Editing a nanobody against 4a-hydroxytetrahydrobiopterin dehydratase

The target was 4a-hydroxytetrahydrobiopterin dehydratase from Alphaproteobacteria: MNEKLLSYFLENNWEVRSDNKTALKVFKFKDFKCAFSWMILLAFVSENQNHHPEWKNVYNKIEVTLTTHDLGMLSERDVNLAKEMDKEFEKYIQKV

The starting nanobody, numbered sequentially along its chain: QVQLQESGGGLVMTGGSLRLSCAVSGRTDSVVFAAWFRQAPGKEREFVSGMLVESGYAYSADSVKDRFTISRDKTKNTVYLQMNSLKPEDTAVYYCAAILKDKRFNSRRPESYDYWGQGTQVTVSS

The two are predicted to dock like this:
């Protein structure tokens, strides 16, 4: 399908499906406060982009699944959100 | 159902080049992603370079970016790894691996790969 869409996910440690329908990543934080604060930040990012993830939080881990539901597959909107998620996550792993 | 056989390994001097080949046989139309991994003595198997078979999109790990390139010859069902500007740290056993259709995968994780070759030794000397 659109290789540019898959390239970001393949190169940035996301799990993909061969049919280009979804991308999945688990973000692991130091503790619950870090995980939840990142989640809050990304909730605002998602609202500003008008594009929202499927996600769940268990203590210090957030599992994110991205797809564009009206297309039934990945789109550039998923890549844009993934980029923000990865960018903000880097700030948490560099906080030492 | 899919068989992978590597060739082209050997001894090469620092700064030299080498091309590895991976012959793919069996149900070759089931493969969606092909990759090269390497394992140095005492280390974990690590991703080197990989490609989406249908589109030809390819990428390499940062440590070998701009030096190593994966490619494919559809007519021969062969995947290659071109290795340029070789360094002693590239010394390892190199493995070809494949992911089949109809699964979720992380291309950097060995656990995502359904089939592996037996490996070919690459030794880079000073």
């Amino acid at each position: 399908m659109n290789e540019k869409l898959l390239s970001y996910f393949l190169e940035n440690n996301w799990e993909v499906r061969s049919d280009n329908k979804t991308a999945l990543k688990v973000f692991k934080f130091k503790d619950f406060k870090c995980a939840f604060s990142w989640m809050i930040l990304l909730a605002f990012v998602s609202e500003n982009q008008n594009h929202h993830p499927e996600w769940k939080n268990v203590y210090n881990k957030i599992e994110v699944t991205l797809t564009t539901h009206d297309l039934g597959m990945l789109s550039e909107r998923d890549v844009n959100l993934a980029k923000e998620m990865d960018k903000e996550f880097e700030k948490y792993i560099q906080k030492v | 159902q899919v068989q992978l056989q590597e060739s082209g390994g050997g001894l090469v001097m620092t700064g030299g080049s080498l091309r590895l080949s991976c012959a793919v046989s069996g149900r070759t139309d089931s493969v969606v992603f092909a990759a090269w991994f390497r394992q140095a003595p005492g280390k974990e198997r690590e991703f080197v370079s990989g490609m989406l078979v249908e589109s030809g999109y390819a990428y390499s790990a940062d440590s070998v970016k701009d030096r190593f390139t994966i490619s494919r010859d559809k007519t021969k069902n062969t995947v290659y790894l071109q290795m340029n500007s070789l360094k002693p740290e590239d010394t390892a056993v190199y493995y070809c691996a494949a992911i089949l259709k109809d699964k979720r995968f992380n291309s950097r994780r060995p656990e995502s790969y359904d089939y592996w070759g037996q490996g070919t030794q690459v030794t880079v000397s000073s």

All structures and outcomes here were computed, and none was confirmed by experiment.

The first mutant combined Y59F in CDR2 with R108Y in CDR3, and was predicted to bind far better than the start. Phe59 lost the hydroxyl that had bonded to the target's Leu10 backbone, but still lay against Leu10 and Glu11. Tyr108 kept the arginine's hydrogen bond to the Glu11 backbone and added contact with Glu11 and Asn13. A flat ring may have covered this helix end better than a flexible, charged chain, though the edits were not tested separately. This mutant became the parent.

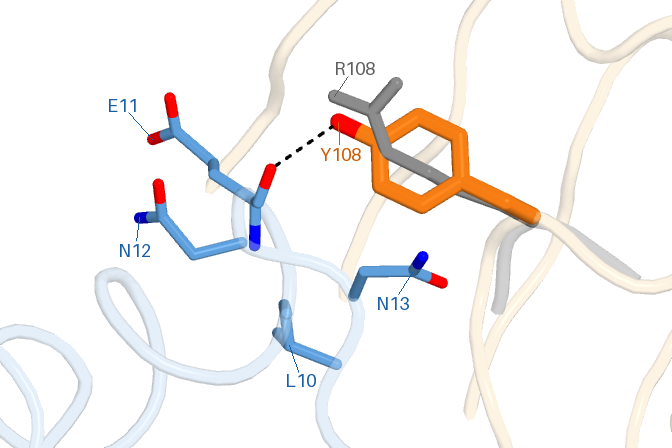
R108Y beside target residues Leu10 to Asn13, with the old side chain gray, the new one orange and the target's residues blue. In every panel, a dashed line is a polar contact in that particular model; the text follows the consensus of the predictions, so the two can differ.

Next came F59Y with R104L in CDR3, and predicted binding was about unchanged. The restored Tyr59 touched the same residues as phenylalanine. Leu104 gave up the arginine's hydrogen bond to the target's Thr22 but lay along Glu15, Val16 and Arg17. Unless the edits offset each other, neither the hydroxyl at 59 nor the charge at 104 mattered much. The parent stayed.

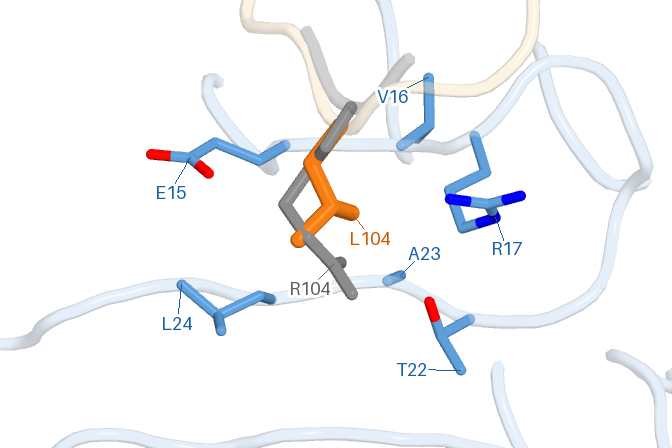
R104L with target residues Glu15, Val16, Arg17 and Thr22.

Pairing F59K with N106R in CDR3 brought a large predicted loss. The mutant had no reliable placement on the target, so only the old contacts offered clues. The binder's Asn106 had made two hydrogen bonds to the target's Asn13, which a much longer arginine might not reproduce, while lysine put a charge where a ring had met Leu10.

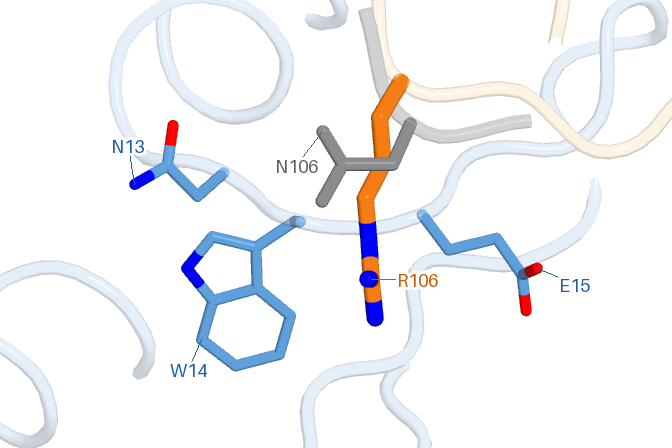
N106R with target residues Asn13, Trp14 and Glu15.

F59V together with Y108P was expected to hurt badly, and left the binding position uncertain. Both edits removed rings that had rested on the target's Glu11. Valine may have been too short to reach the helix, and proline, which restricts the backbone, could not have supplied the tyrosine's hydrogen bond.

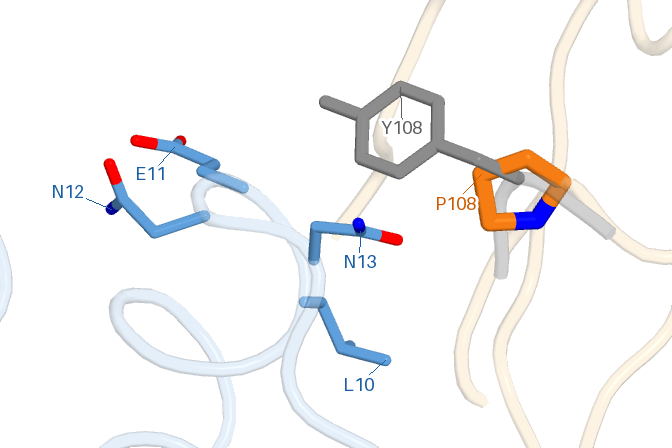
Y108P with target residues Leu10 to Asn13.

With D102Y and F105D, both in CDR3, the nanobody was predicted to bind far worse, and no convincing complex emerged. Asp102 had formed a backbone hydrogen bond with the target's Ser18. Phe105 had lain on Leu10 and Val16 while pairing its backbone with Val16, as neighboring strands do. Burying a carboxylate against those hydrophobic residues would be costly, though the bulky Tyr102 may also have contributed.

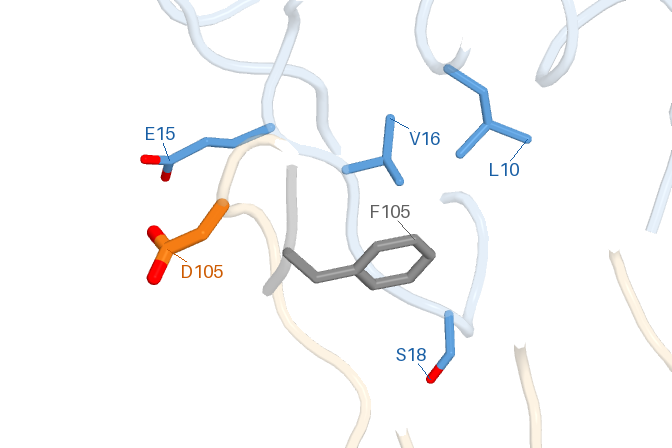
F105D overlaid on the parent's pose, with target residues Leu10, Val16 and Ser18.

The CDR2 edits L52P and F59E also produced a large predicted loss. In the parent, Leu52 had touched the target's Met1 and Leu10, and Phe59 had touched Leu10 and Glu11. The mutant could not be placed with confidence. Proline may have distorted CDR2, and Glu59 would have brought a negative charge toward the acidic Glu11.

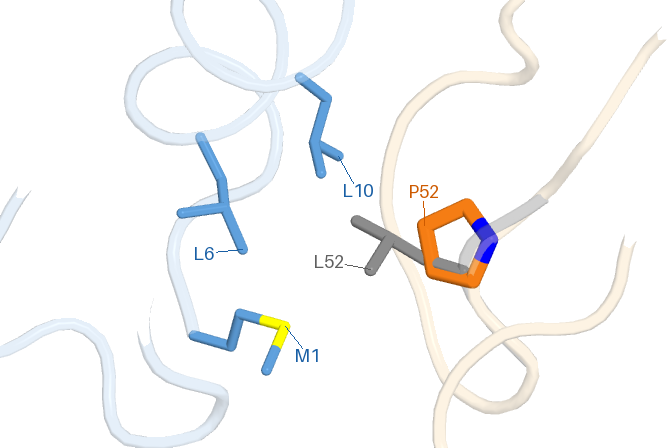
L52P overlaid on the parent's pose, with target residues Met1, Leu6 and Leu10.

The next mutant, D102E with R104E, was predicted to bind much worse and had no dependable pose. The first edit only lengthened an acid whose contact with the target's Ser18 was a backbone hydrogen bond. The second reversed a charge beside the target's Glu15 and Arg17. Since leucine had seemed acceptable at 104, repulsion from Glu15 was a more plausible cause than the missing arginine.

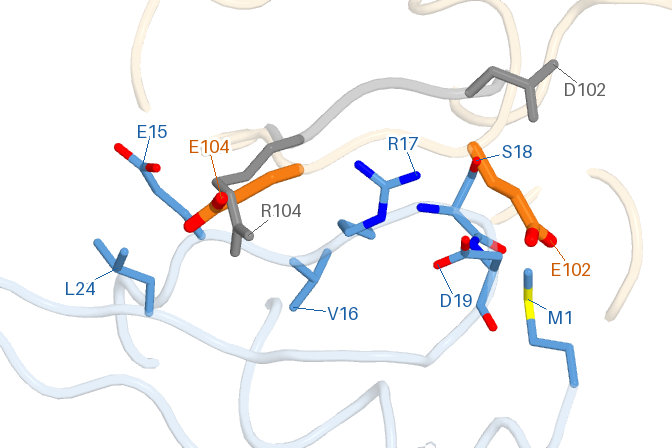
R104E and D102E overlaid on the parent's pose, with target residues Glu15 to Asp19.

F33L in CDR1 and S107D in CDR3 were together expected to hurt greatly. Phe33 had only grazed the target's Leu10, while Ser107 had hydrogen-bonded to its backbone. Aspartate normally cannot donate a hydrogen bond as a hydroxyl can, and the smaller Leu33 might have given the loops less support. With no trustworthy complex, both ideas remained guesses.

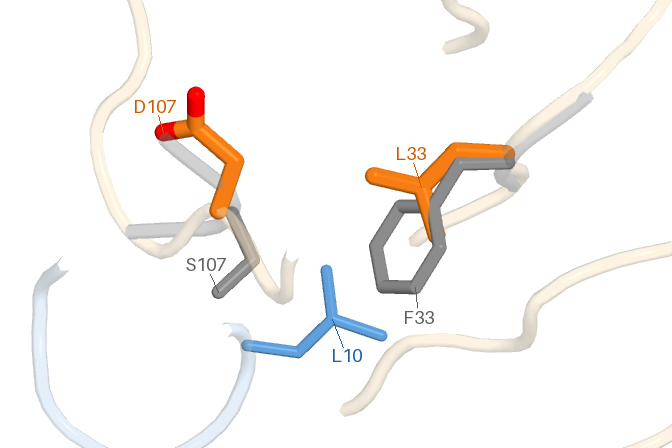
S107D and F33L overlaid on the parent's pose, with target residue Leu10.

For F59M with S107T, the result was a predicted loss. Met59 still reached the target's Leu10 and Glu11, and Thr107 kept the bond to the Leu10 backbone while adding contact with that residue. Elsewhere, the binder's Lys103 lost its backbone pairing with the target's Ser18. The local contacts did not explain the outcome, although flexible methionine may have fitted less snugly than a ring.

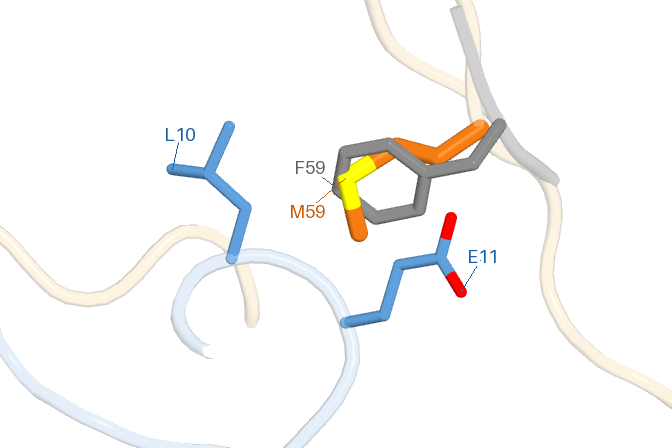
F59M with target residues Leu10 and Glu11.

F59V then returned alongside Y108D, and the pair was predicted to bind far worse, without a settled position on the target. Once again both rings over the target's Glu11 were gone, and this time an acid stood next to it. Lost surface and charge repulsion were both plausible, but valine's share could not be separated from aspartate's.

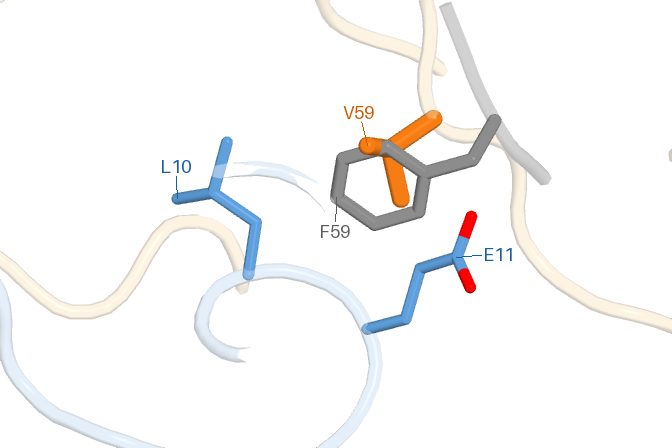
F59V with target residues Leu10 and Glu11.

Combining L52F with K101R in CDR3 was expected to hurt. Phe52 left the target's Met1 and spread across Glu3, Leu6, Ser7 and Leu10, while Arg101, like the lysine before it, only brushed Ser18. The binder's Ser55 and Tyr57 no longer lay against Glu3, and its Val32 left Ser18. The larger ring may have crowded its neighbors, so touching more of the helix did not guarantee a better fit.

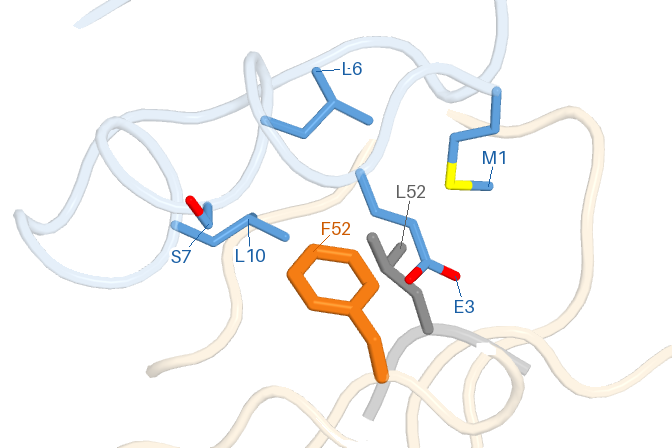
L52F with target residues Met1, Glu3, Leu6, Ser7 and Leu10.

R104N with F105H gave a large predicted loss and no credible pose. These adjacent CDR3 residues had covered the target's strand from Glu15 to Arg17, with Phe105 also reaching Leu10. Asparagine offered less nonpolar surface than arginine or leucine, and histidine made the ring smaller and more polar, so both may have covered this patch poorly.

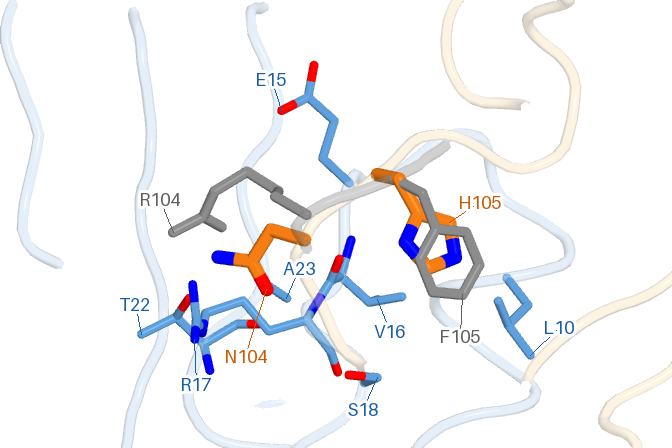
F105H and R104N overlaid on the parent's pose, with target residues Leu10 and Glu15 to Ser18.

When F59K was paired with F105Y, the mutant was predicted to bind far worse, and its placement was again uncertain. Both phenylalanines had rested on the target's Leu10. Tyrosine added only a hydroxyl, which might have been awkward near Leu10 and Val16, but Lys59 had already appeared in another large predicted loss. This mutant therefore said little about tyrosine itself.

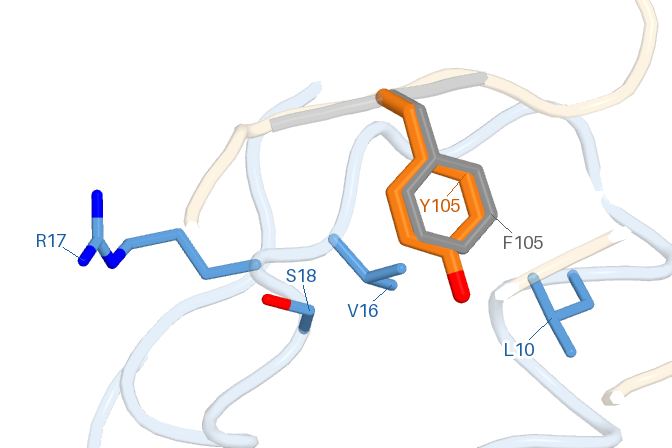
F105Y with target residues Leu10, Val16, Arg17 and Ser18.

The combination of F33P and L52M was expected to hurt severely, and yielded no reliable complex. Methionine preserved the hydrophobic character of the residue facing the target's Met1 and Leu10, though not its branched shape. Phe33 had hardly met the target, so any harm from proline probably came through the nanobody's own structure.

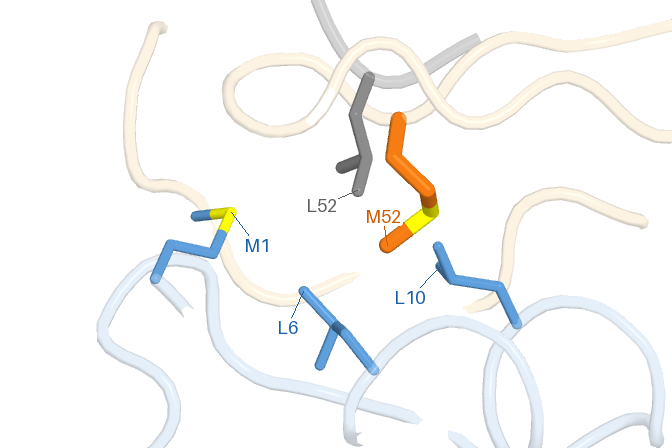
L52M overlaid on the parent's pose, with target residues Met1, Leu6 and Leu10.

Two CDR3 edits, L100M and K103S, brought a predicted gain. Neither leucine nor methionine at 100 made steady contact with the target. Ser103 kept the lysine's backbone pairing with the target's Ser18 and added another backbone hydrogen bond there, although a few contacts elsewhere disappeared, including the bond from the binder's Arg104 to Thr22. A small polar residue may have settled more easily against Ser18, but Met100 could have helped by shaping the loop. This mutant became the new parent.

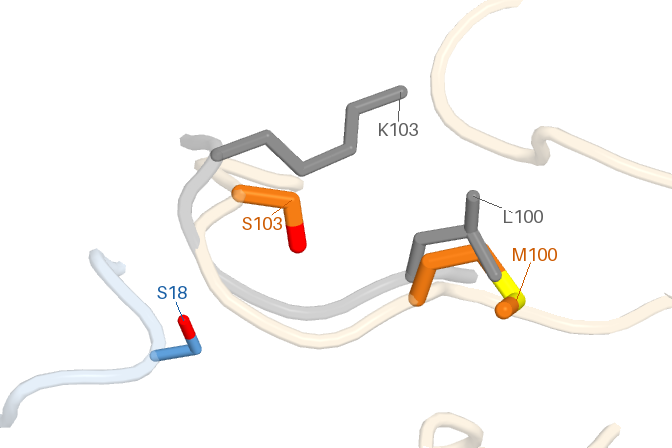
K103S and L100M, with target residue Ser18.

On that parent, N106Y with Y108T was predicted to bind worse. The nanobody shifted on the target. Tyr106 lost both of the asparagine's hydrogen bonds to Asn13, instead touching Met1, Leu6 and Ser18 and pairing its backbone with Val16. Thr108 lost the bond to Glu11 and only skimmed Leu10 and Asn13. The new contacts apparently did not make up for the lost hold around Asn13, and the parent stayed.

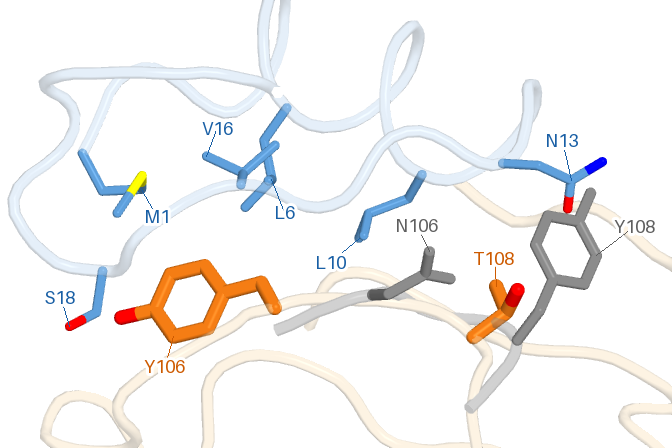
N106Y and Y108T, with the parent overlaid on the new pose, among target residues Met1, Leu6, Leu10, Asn13, Val16 and Ser18.

L52D and Y57N, both in CDR2, led to a large predicted loss with no clear binding position. Leu52 had contacted the target's Met1, Glu3 and Leu10, an unwelcoming mix of hydrophobic and acidic residues for aspartate. Tyr57 had lain along Glu3 and Ser7 and hydrogen-bonded to Glu11, a span probably beyond the shorter asparagine.

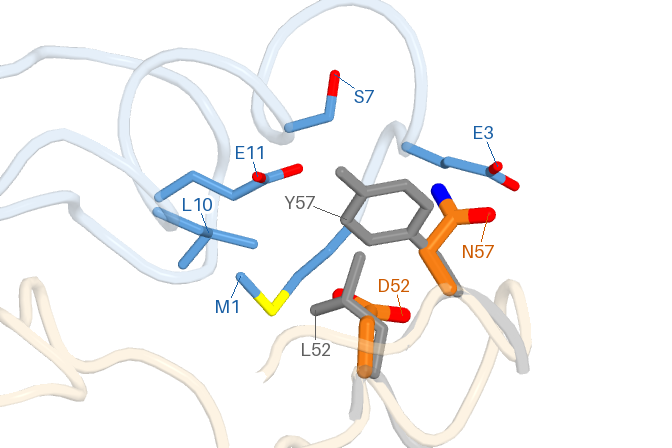
L52D and Y57N overlaid on the parent's pose, with target residues Met1, Glu3, Ser7, Leu10 and Glu11.

V32P in CDR1 with F105R was expected to hurt substantially. Pro32 lost the valine's contact with the target's Met1. Arg105 kept the backbone pairing with Val16 but none of the ring's packing against Met1, Leu10 and Val16, and the binder's Ser103 lost both bonds to Ser18. Backbone pairing at 105 seemed insufficient without a hydrophobic side chain, though proline may have shared the blame.

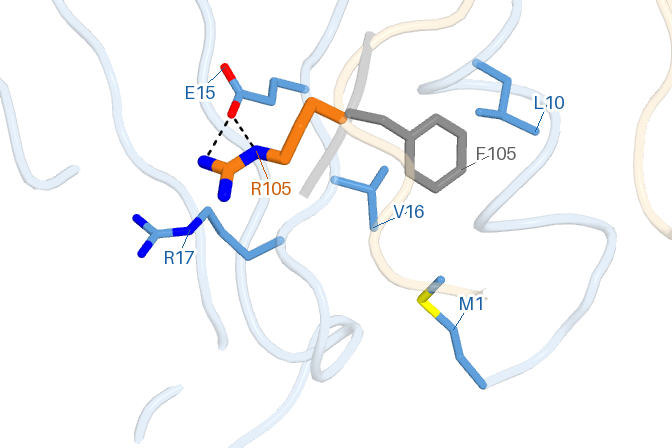
F105R with target residues Met1, Leu10, Glu15, Val16 and Arg17.

The best design overall carried Y59F, L100M, K103S and R108Y. It had a confidently modelled interface and was predicted to bind far better than the start: QVQLQESGGGLVMTGGSLRLSCAVSGRTDSVVFAAWFRQAPGKEREFVSGMLVESGYAFSADSVKDRFTISRDKTKNTVYLQMNSLKPEDTAVYYCAAIMKDSRFNSYRPESYDYWGQGTQVTVSS

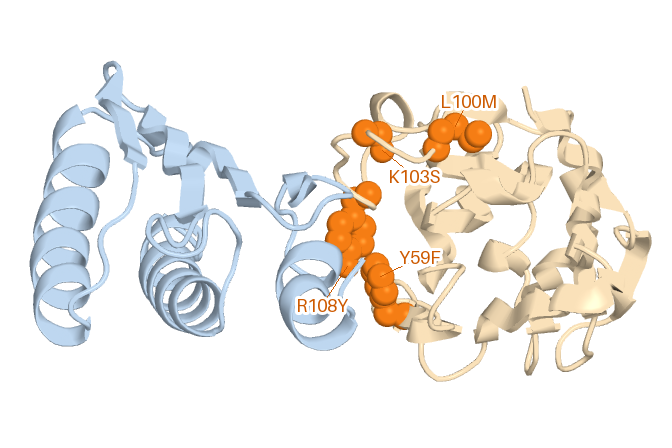
The final complex, with the target pale blue, the binder pale orange and the side chains that differ from the start as orange spheres.

So what did this target want? Because the edits came in pairs, the preferences for individual positions remained inferences. The predictions favored hydrophobic cover around the target's Leu10, from the binder's Leu52, Phe105 and an aromatic ring at 59. They also favored Tyr57 and Tyr108, long enough to lie against the target and hydrogen-bond to its Glu11.

Along CDR3, the predictions favored small polar residues: Ser103 at the target's Ser18, Asn106 at Asn13 and Ser107 at the Leu10 backbone. These flanked the backbone pairing between the binder's Phe105 and the target's Val16. Position 104 appeared to accept either arginine or leucine along the strand.

The changes to avoid, by these predictions, were charges against the hydrophobic patch, acids near the target's Glu3, Glu11 or Glu15, prolines in or beside the contact loops, and smaller replacements for the interface rings. Extra bulk at 52 or 106 also accompanied predicted losses, even when it reached more of the target.